Minibinder substitutions against a head decoration protein

A loop proline, with its rigid, nonpolar ring, was the most distinctive residue of the site on the target, a head decoration protein from Pseudomonadota. The site also held leucines, alanines, an isoleucine and several polar or charged residues. All structures and binding effects described here were computed, and none was measured in an experiment.

Target sequence: MPTVFTEGMHPGEFLVSEANGRLSRDVVTLAQTSITYQSGSVLAWATDISKWVHYAESGTHGTDTAGAINYARVDASGGDKQATVIARLAEVNGAQLSFLPGTTTNGKAAAAVDLIAAPHLIAVR

Starting binder, 86 residues: PSRREILDVLREVAEIIRENREFIAGDRSLKELADSLARDIDAFFERFGDGDEAGDESNAALARLEEQAKEFWIAFLADRARRASQ

In the starting design, binder P1 and the helix 1 residues E5, I6 and V9 gathered around that proline, target P119. Binder V9 and I16 met target L89, and binder E12 met target L23. On helix 3, binder W73 lay against target L89, A90 and L121 and hydrogen-bonded to the backbone of the latter two. Binder E66 touched target A118, K70 and I74 touched target I116, L77 touched target E91, and R80 hydrogen-bonded to target S17. Every substitution was made in the binder and compared with the baseline, the best design up to that point.

1. Carrying E15W and W73M, the binder was predicted to bind far worse than the baseline. Binder E15 had only grazed target R22, and its replacement rested on target L23. Methionine at 73 still reached target L89 and L121 but lost A90 and the backbone hydrogen bonds, while binder I6 left target P119. Losing the broad indole ring and its donor was a plausible cause, although the substitutions were not separated. Neither was kept.

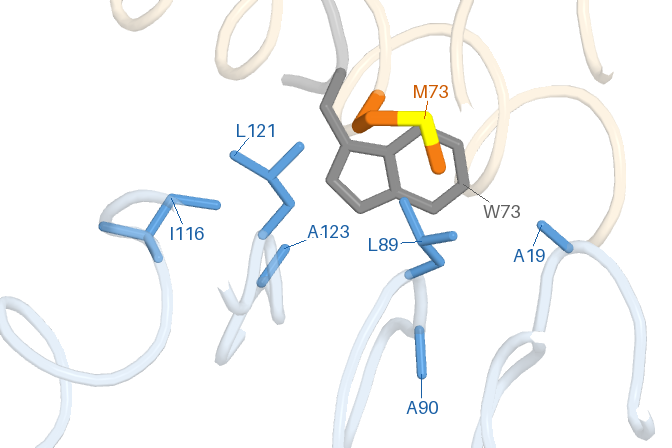
W73M is shown with the old side chain in gray, the new one in orange and target residues, including L89, A90 and L121, in blue. Here and below, any dashes link polar atoms that lie close in one sampled model; the text goes by what most predictions agree on, which may be fewer bonds.

2. The flag on K70V and I74L was a predicted affinity gain. On helix 3, the lysine had leaned on target I116, whereas valine met target L121, and leucine at 74 preserved the contact with I116. A compact nonpolar side chain may have suited this hydrophobic patch better than a flexible, charged one, but the credit belonged to the pair. Both entered the baseline, in which binder E15 formed a salt bridge with target R22 and binder I16 touched target A19, L23 and L89.

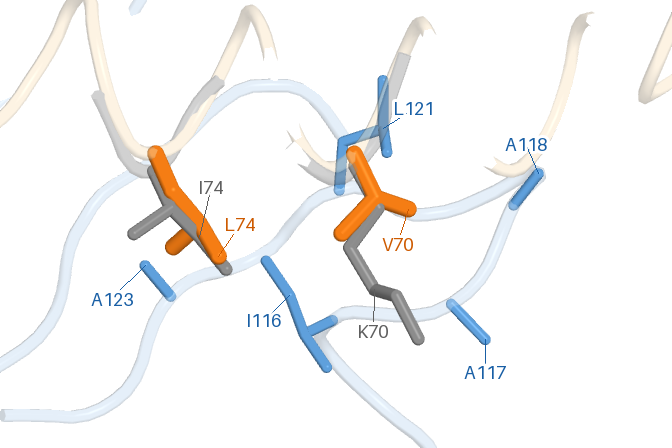
K70V and I74L are shown with target I116, A118 and L121.

3. Modeling suggested that, upon E5K, I6L, E12D and R80Q, the binder lost much of its affinity. Binder E5 and I6 had touched target P119, E12 had touched target L23, and R80 had skimmed target S17 and E18. The variant could not be placed reliably on the target, so there were no new contacts to explain the loss. The baseline stood.

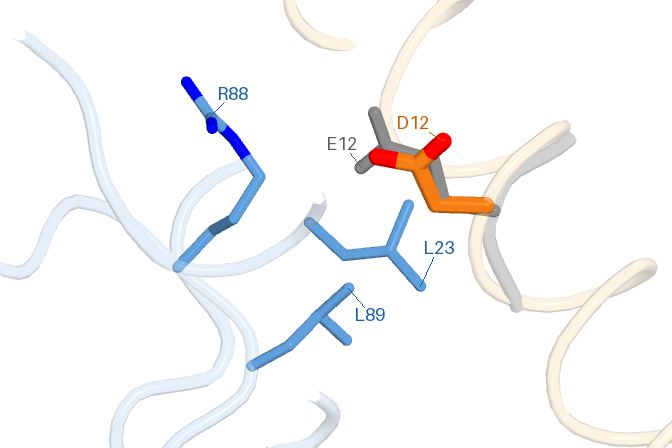
E12D is shown with target L23, R88 and L89.

4. The read on P1V and I16Q was a loss in predicted affinity. Valine at 1 kept the contact with target P119, but glutamine at 16 held only target A19, giving up L23 and L89. The salt bridge from binder E15 and the contact of binder W73 with target A90 also disappeared. A polar amide was probably a poor partner for the leucines, and the pair was dropped.

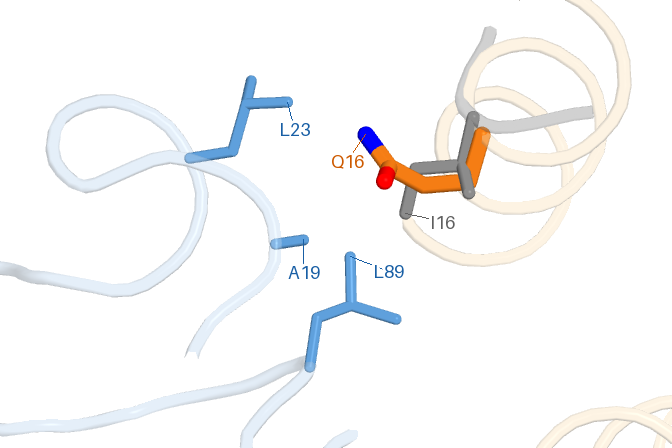
I16Q is shown with target A19, L23 and L89.

5. With E12L and E15Q, the binder was expected to bind about as well as the baseline. Position 12 shifted from target L23 to L89, while glutamine at 15 lost the salt bridge to target R22 and only brushed L23. Binder I6 gained target A118, and binder R80 gained a hydrogen bond to the backbone of target E18. Gains and losses may have cancelled, and neither substitution was adopted.

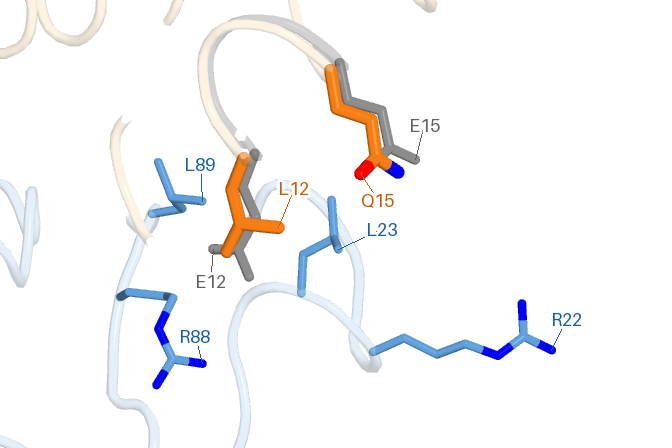
E12L and E15Q are shown with target R22, L23 and L89.

6. The flag on E5L and L74P was a large predicted affinity loss. Leucine at 5 touched target R88 as well as P119, and proline at 74 still met target I116. Binder V9 and E12 picked up contacts, but E15 lost its salt bridge and I16 lost target A19 and L23. Proline lacks the backbone NH that a helix uses for hydrogen bonding, so it may have strained helix 3 beside binder W73. The pair was discarded.

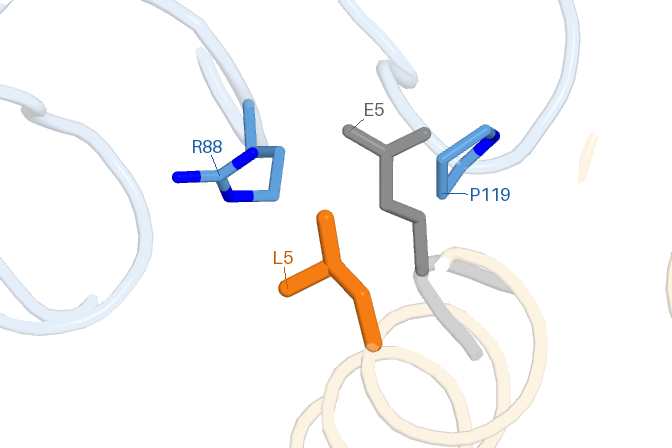
E5L is shown with target R88 and P119.

7. Modeling suggested that, upon I16A, the binder's affinity fell sharply. Isoleucine had spanned target A19, L23 and L89, whereas alanine made no lasting contact. This lone substitution isolated position 16, where a methyl group was apparently too short to reach the nonpolar cluster. Together with the glutamine in trial 4, it suggested a need for both bulk and hydrophobicity. I16 stayed.

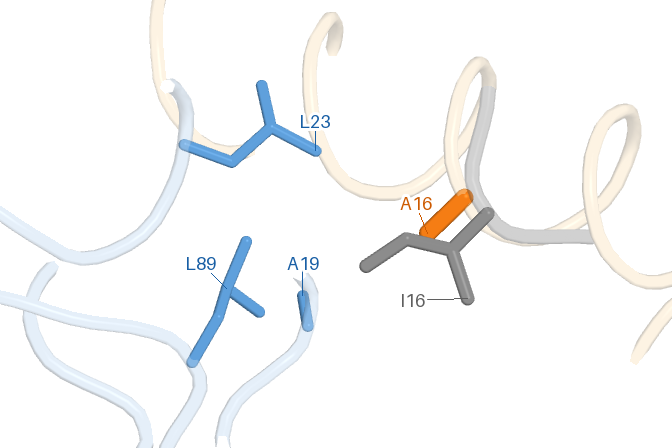
I16A is shown with target A19, L23 and L89.

8. The read on V9Y and V70M was a steep drop in computed affinity. Binder V9 had sat against target L89 and P119, and binder V70 against target L121. No dependable bound arrangement emerged for the variant. Both replacements were larger and might have crowded the interface, but that remained conjecture. Both valines were retained.

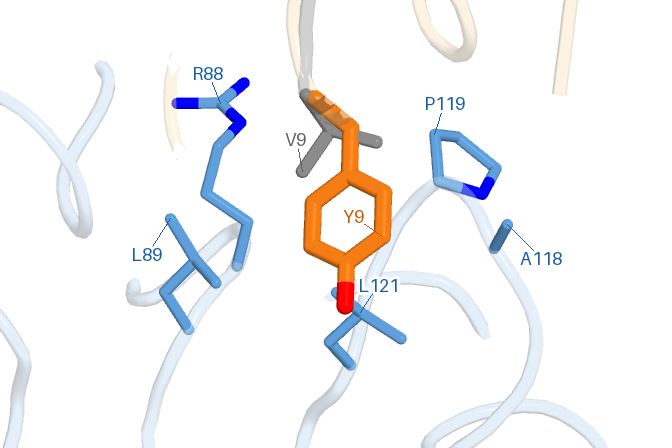
V9Y is shown with the variant laid onto the earlier design's pose, near target L89, P119 and L121.

9. Carrying I6L and W73F, the binder was heavily impaired in predicted binding. Leucine at 6 still met target P119. Phenylalanine kept target L89 and L121 but lost A90 and the hydrogen bond to the L121 backbone. Binder E5 gained a salt bridge with target R88, while binder E15 lost its own and I16 lost target L23 and L89. As with methionine in trial 1, nonpolar bulk seemed an incomplete substitute for indole, though again another substitution came with it. The baseline was unchanged.

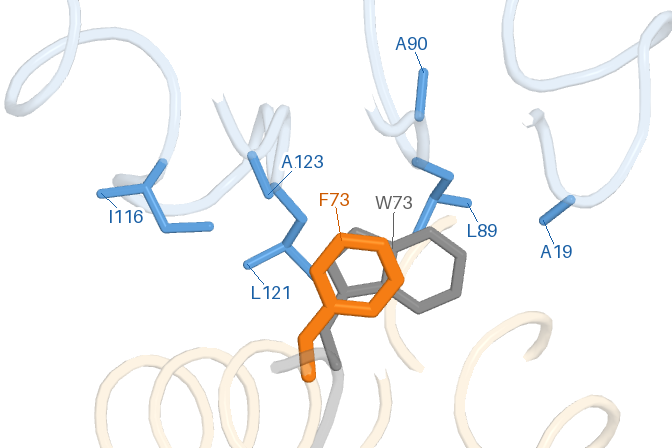
W73F is shown with target L89, A90 and L121.

10. The flag on A69E was a severe loss of modelled affinity. Binder A69, on helix 3, had made only glancing contact with target L121, and the variant's position on the target was uncertain. A longer, charged side chain probably found neither room nor enough water beside that leucine, so even a marginal contact could mark a sensitive position. A69 was kept.

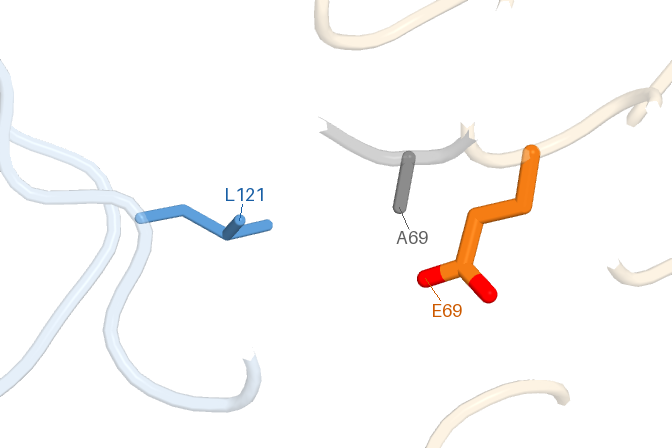
A69E is shown with target L121.

11. Modeling suggested that, upon E5Q, I6S, E66A and L74H, the binder bound far more weakly. Binder E5 and I6 had met target P119, E66 had met target A118, and L74 had met target I116. The variant yielded no trustworthy complex. Polar serine and histidine may have matched their nonpolar partners poorly, but no single substitution could be blamed, and none went forward.

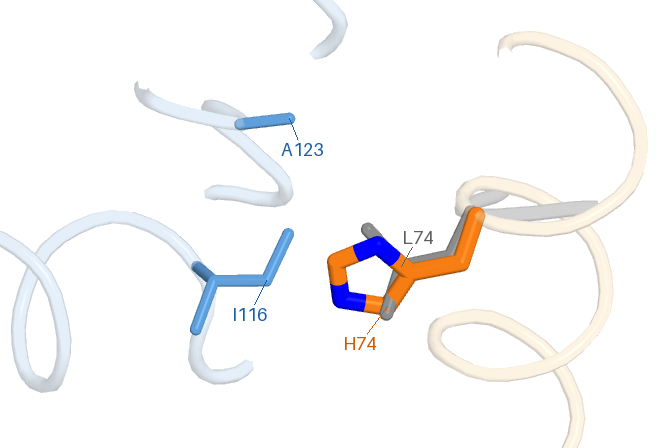
L74H is shown with target I116 and A123.

12. The read on E12R and L77F was a large fall in predicted affinity. Arginine added target L89 to the existing L23 contact, and phenylalanine added target A90 to E91. However, binder W73 lost A90 and binder V70 lost target L121. The larger ring may have disturbed the seating of helix 3, or the arginine may have been unwelcome near target R22 and R88. Neither was kept.

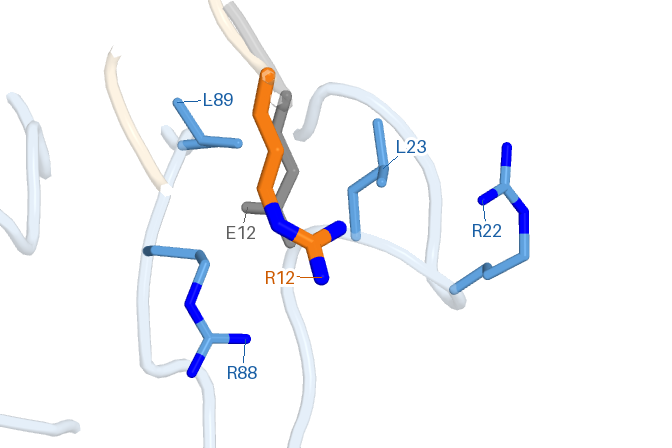
E12R is shown with target R22, L23, R88 and L89.

13. Carrying I6V, E66M, W73L and L74M, the binder was predicted to fall far below the baseline in binding. The replaced residues had covered target P119, A118, I116 and the patch of L89, A90 and L121, and the variant could not be positioned with any certainty. Leucine at 73 lacked the indole's breadth and donor, which fitted trials 1 and 9 without isolating the cause. The set was rejected.

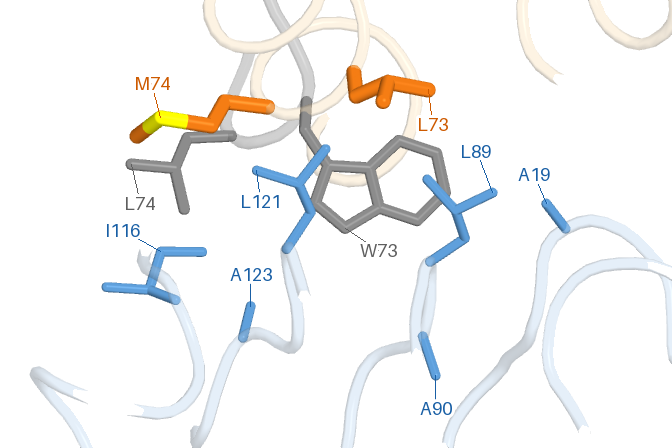
W73L and L74M are shown with target L89, A90, I116 and L121.

14. The flag on E12A and E15R was no real change in predicted affinity. Alanine at 12 only brushed target L23 and L89, where glutamate had rested on L23. Arginine at 15 replaced the salt bridge with a positive charge close to target R22. These contacts looked less favorable and did not explain the even result. The baseline stood.

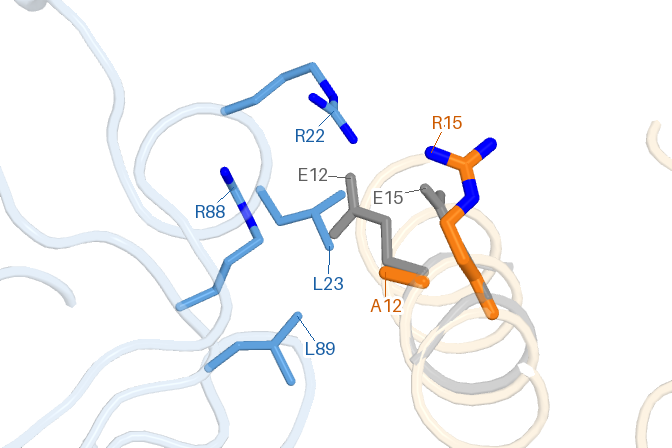
E12A and E15R are shown with target R22, L23 and L89.

15. Modeling suggested that, upon E12A alone, the binder gained affinity. Alanine touched target L23 just as glutamate had, so the contacts offered little explanation. It may have avoided the cost of partly burying a charge against leucine. Comparison with trial 14 implied that E15R had cancelled this benefit, consistent with repulsion from target R22. E12A joined the baseline.

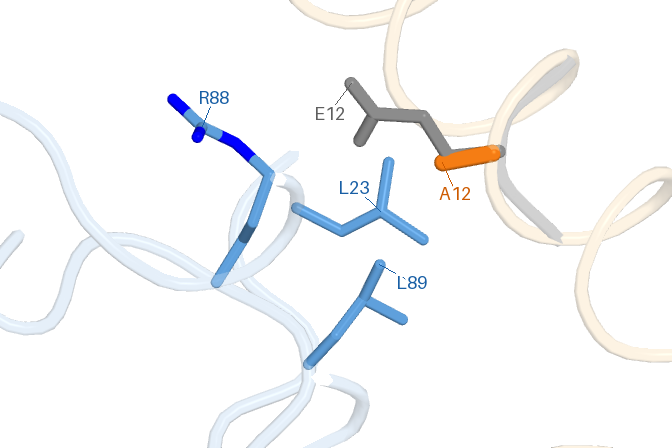
E12A is shown with target L23, R88 and L89.

16. The read on E19D, D27N, A78D and D79E was a gain in computed affinity. Binder position 19 lay in helix 1, 27 in a loop, and 78 and 79 in helix 3. None held a persistent target contact before or after, so direct contacts did not account for the gain. Longer-range electrostatics or an effect on the binder's fold were possibilities. All were carried forward.

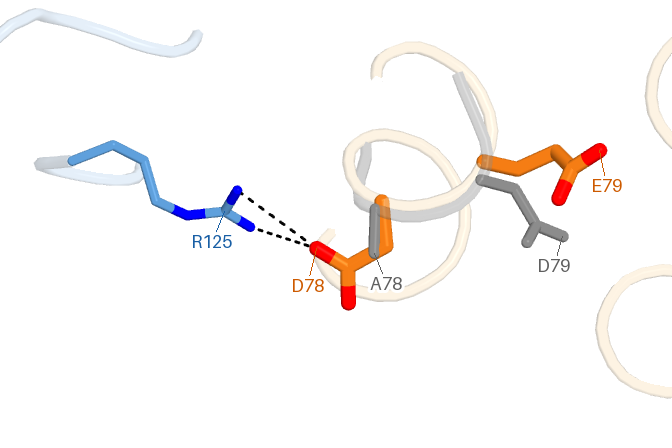
A78D and D79E are shown with target R125.

The best design came from trial 16 and carried E12A, E19D, D27N, K70V, I74L, A78D and D79E. It was predicted to bind far better than the start, and its interface was modelled with confidence.

Final binder: PSRREILDVLRAVAEIIRDNREFIAGNRSLKELADSLARDIDAFFERFGDGDEAGDESNAALARLEEQAVEFWLAFLDERARRASQ

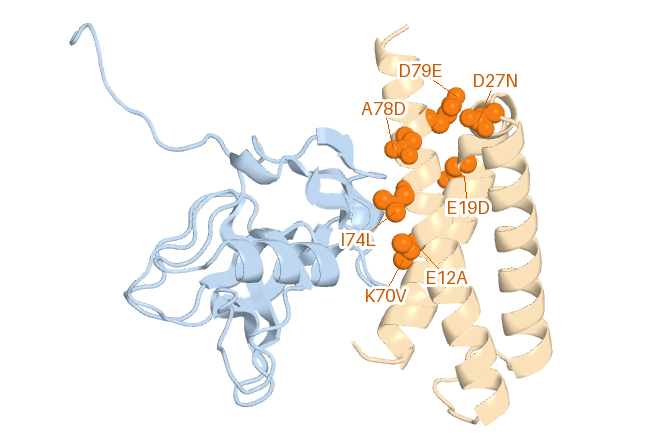
The whole final complex is shown with the target in pale blue, the binder in pale orange and the side chains that differ from the start as orange spheres.

Overall, the predictions favored a closely fitted nonpolar face against target L23, L89, I116, P119 and L121. At its center they favored tryptophan at binder position 73, combining broad contact with hydrogen bonds to the target backbone, and a bulky hydrophobic residue such as isoleucine at 16. Around these they favored compact aliphatic residues in the binder (V9, V70 and L74, each tested only in combination), alanine at 12 and 69, and glutamate at 15 opposite target R22. They disfavored shrinking binder I16, putting glutamate at 69 and reversing the charge at 15. On the less direct evidence of combined substitutions, they also argued against replacing W73, making 16 polar, enlarging 9 and 70, or placing proline in helix 3.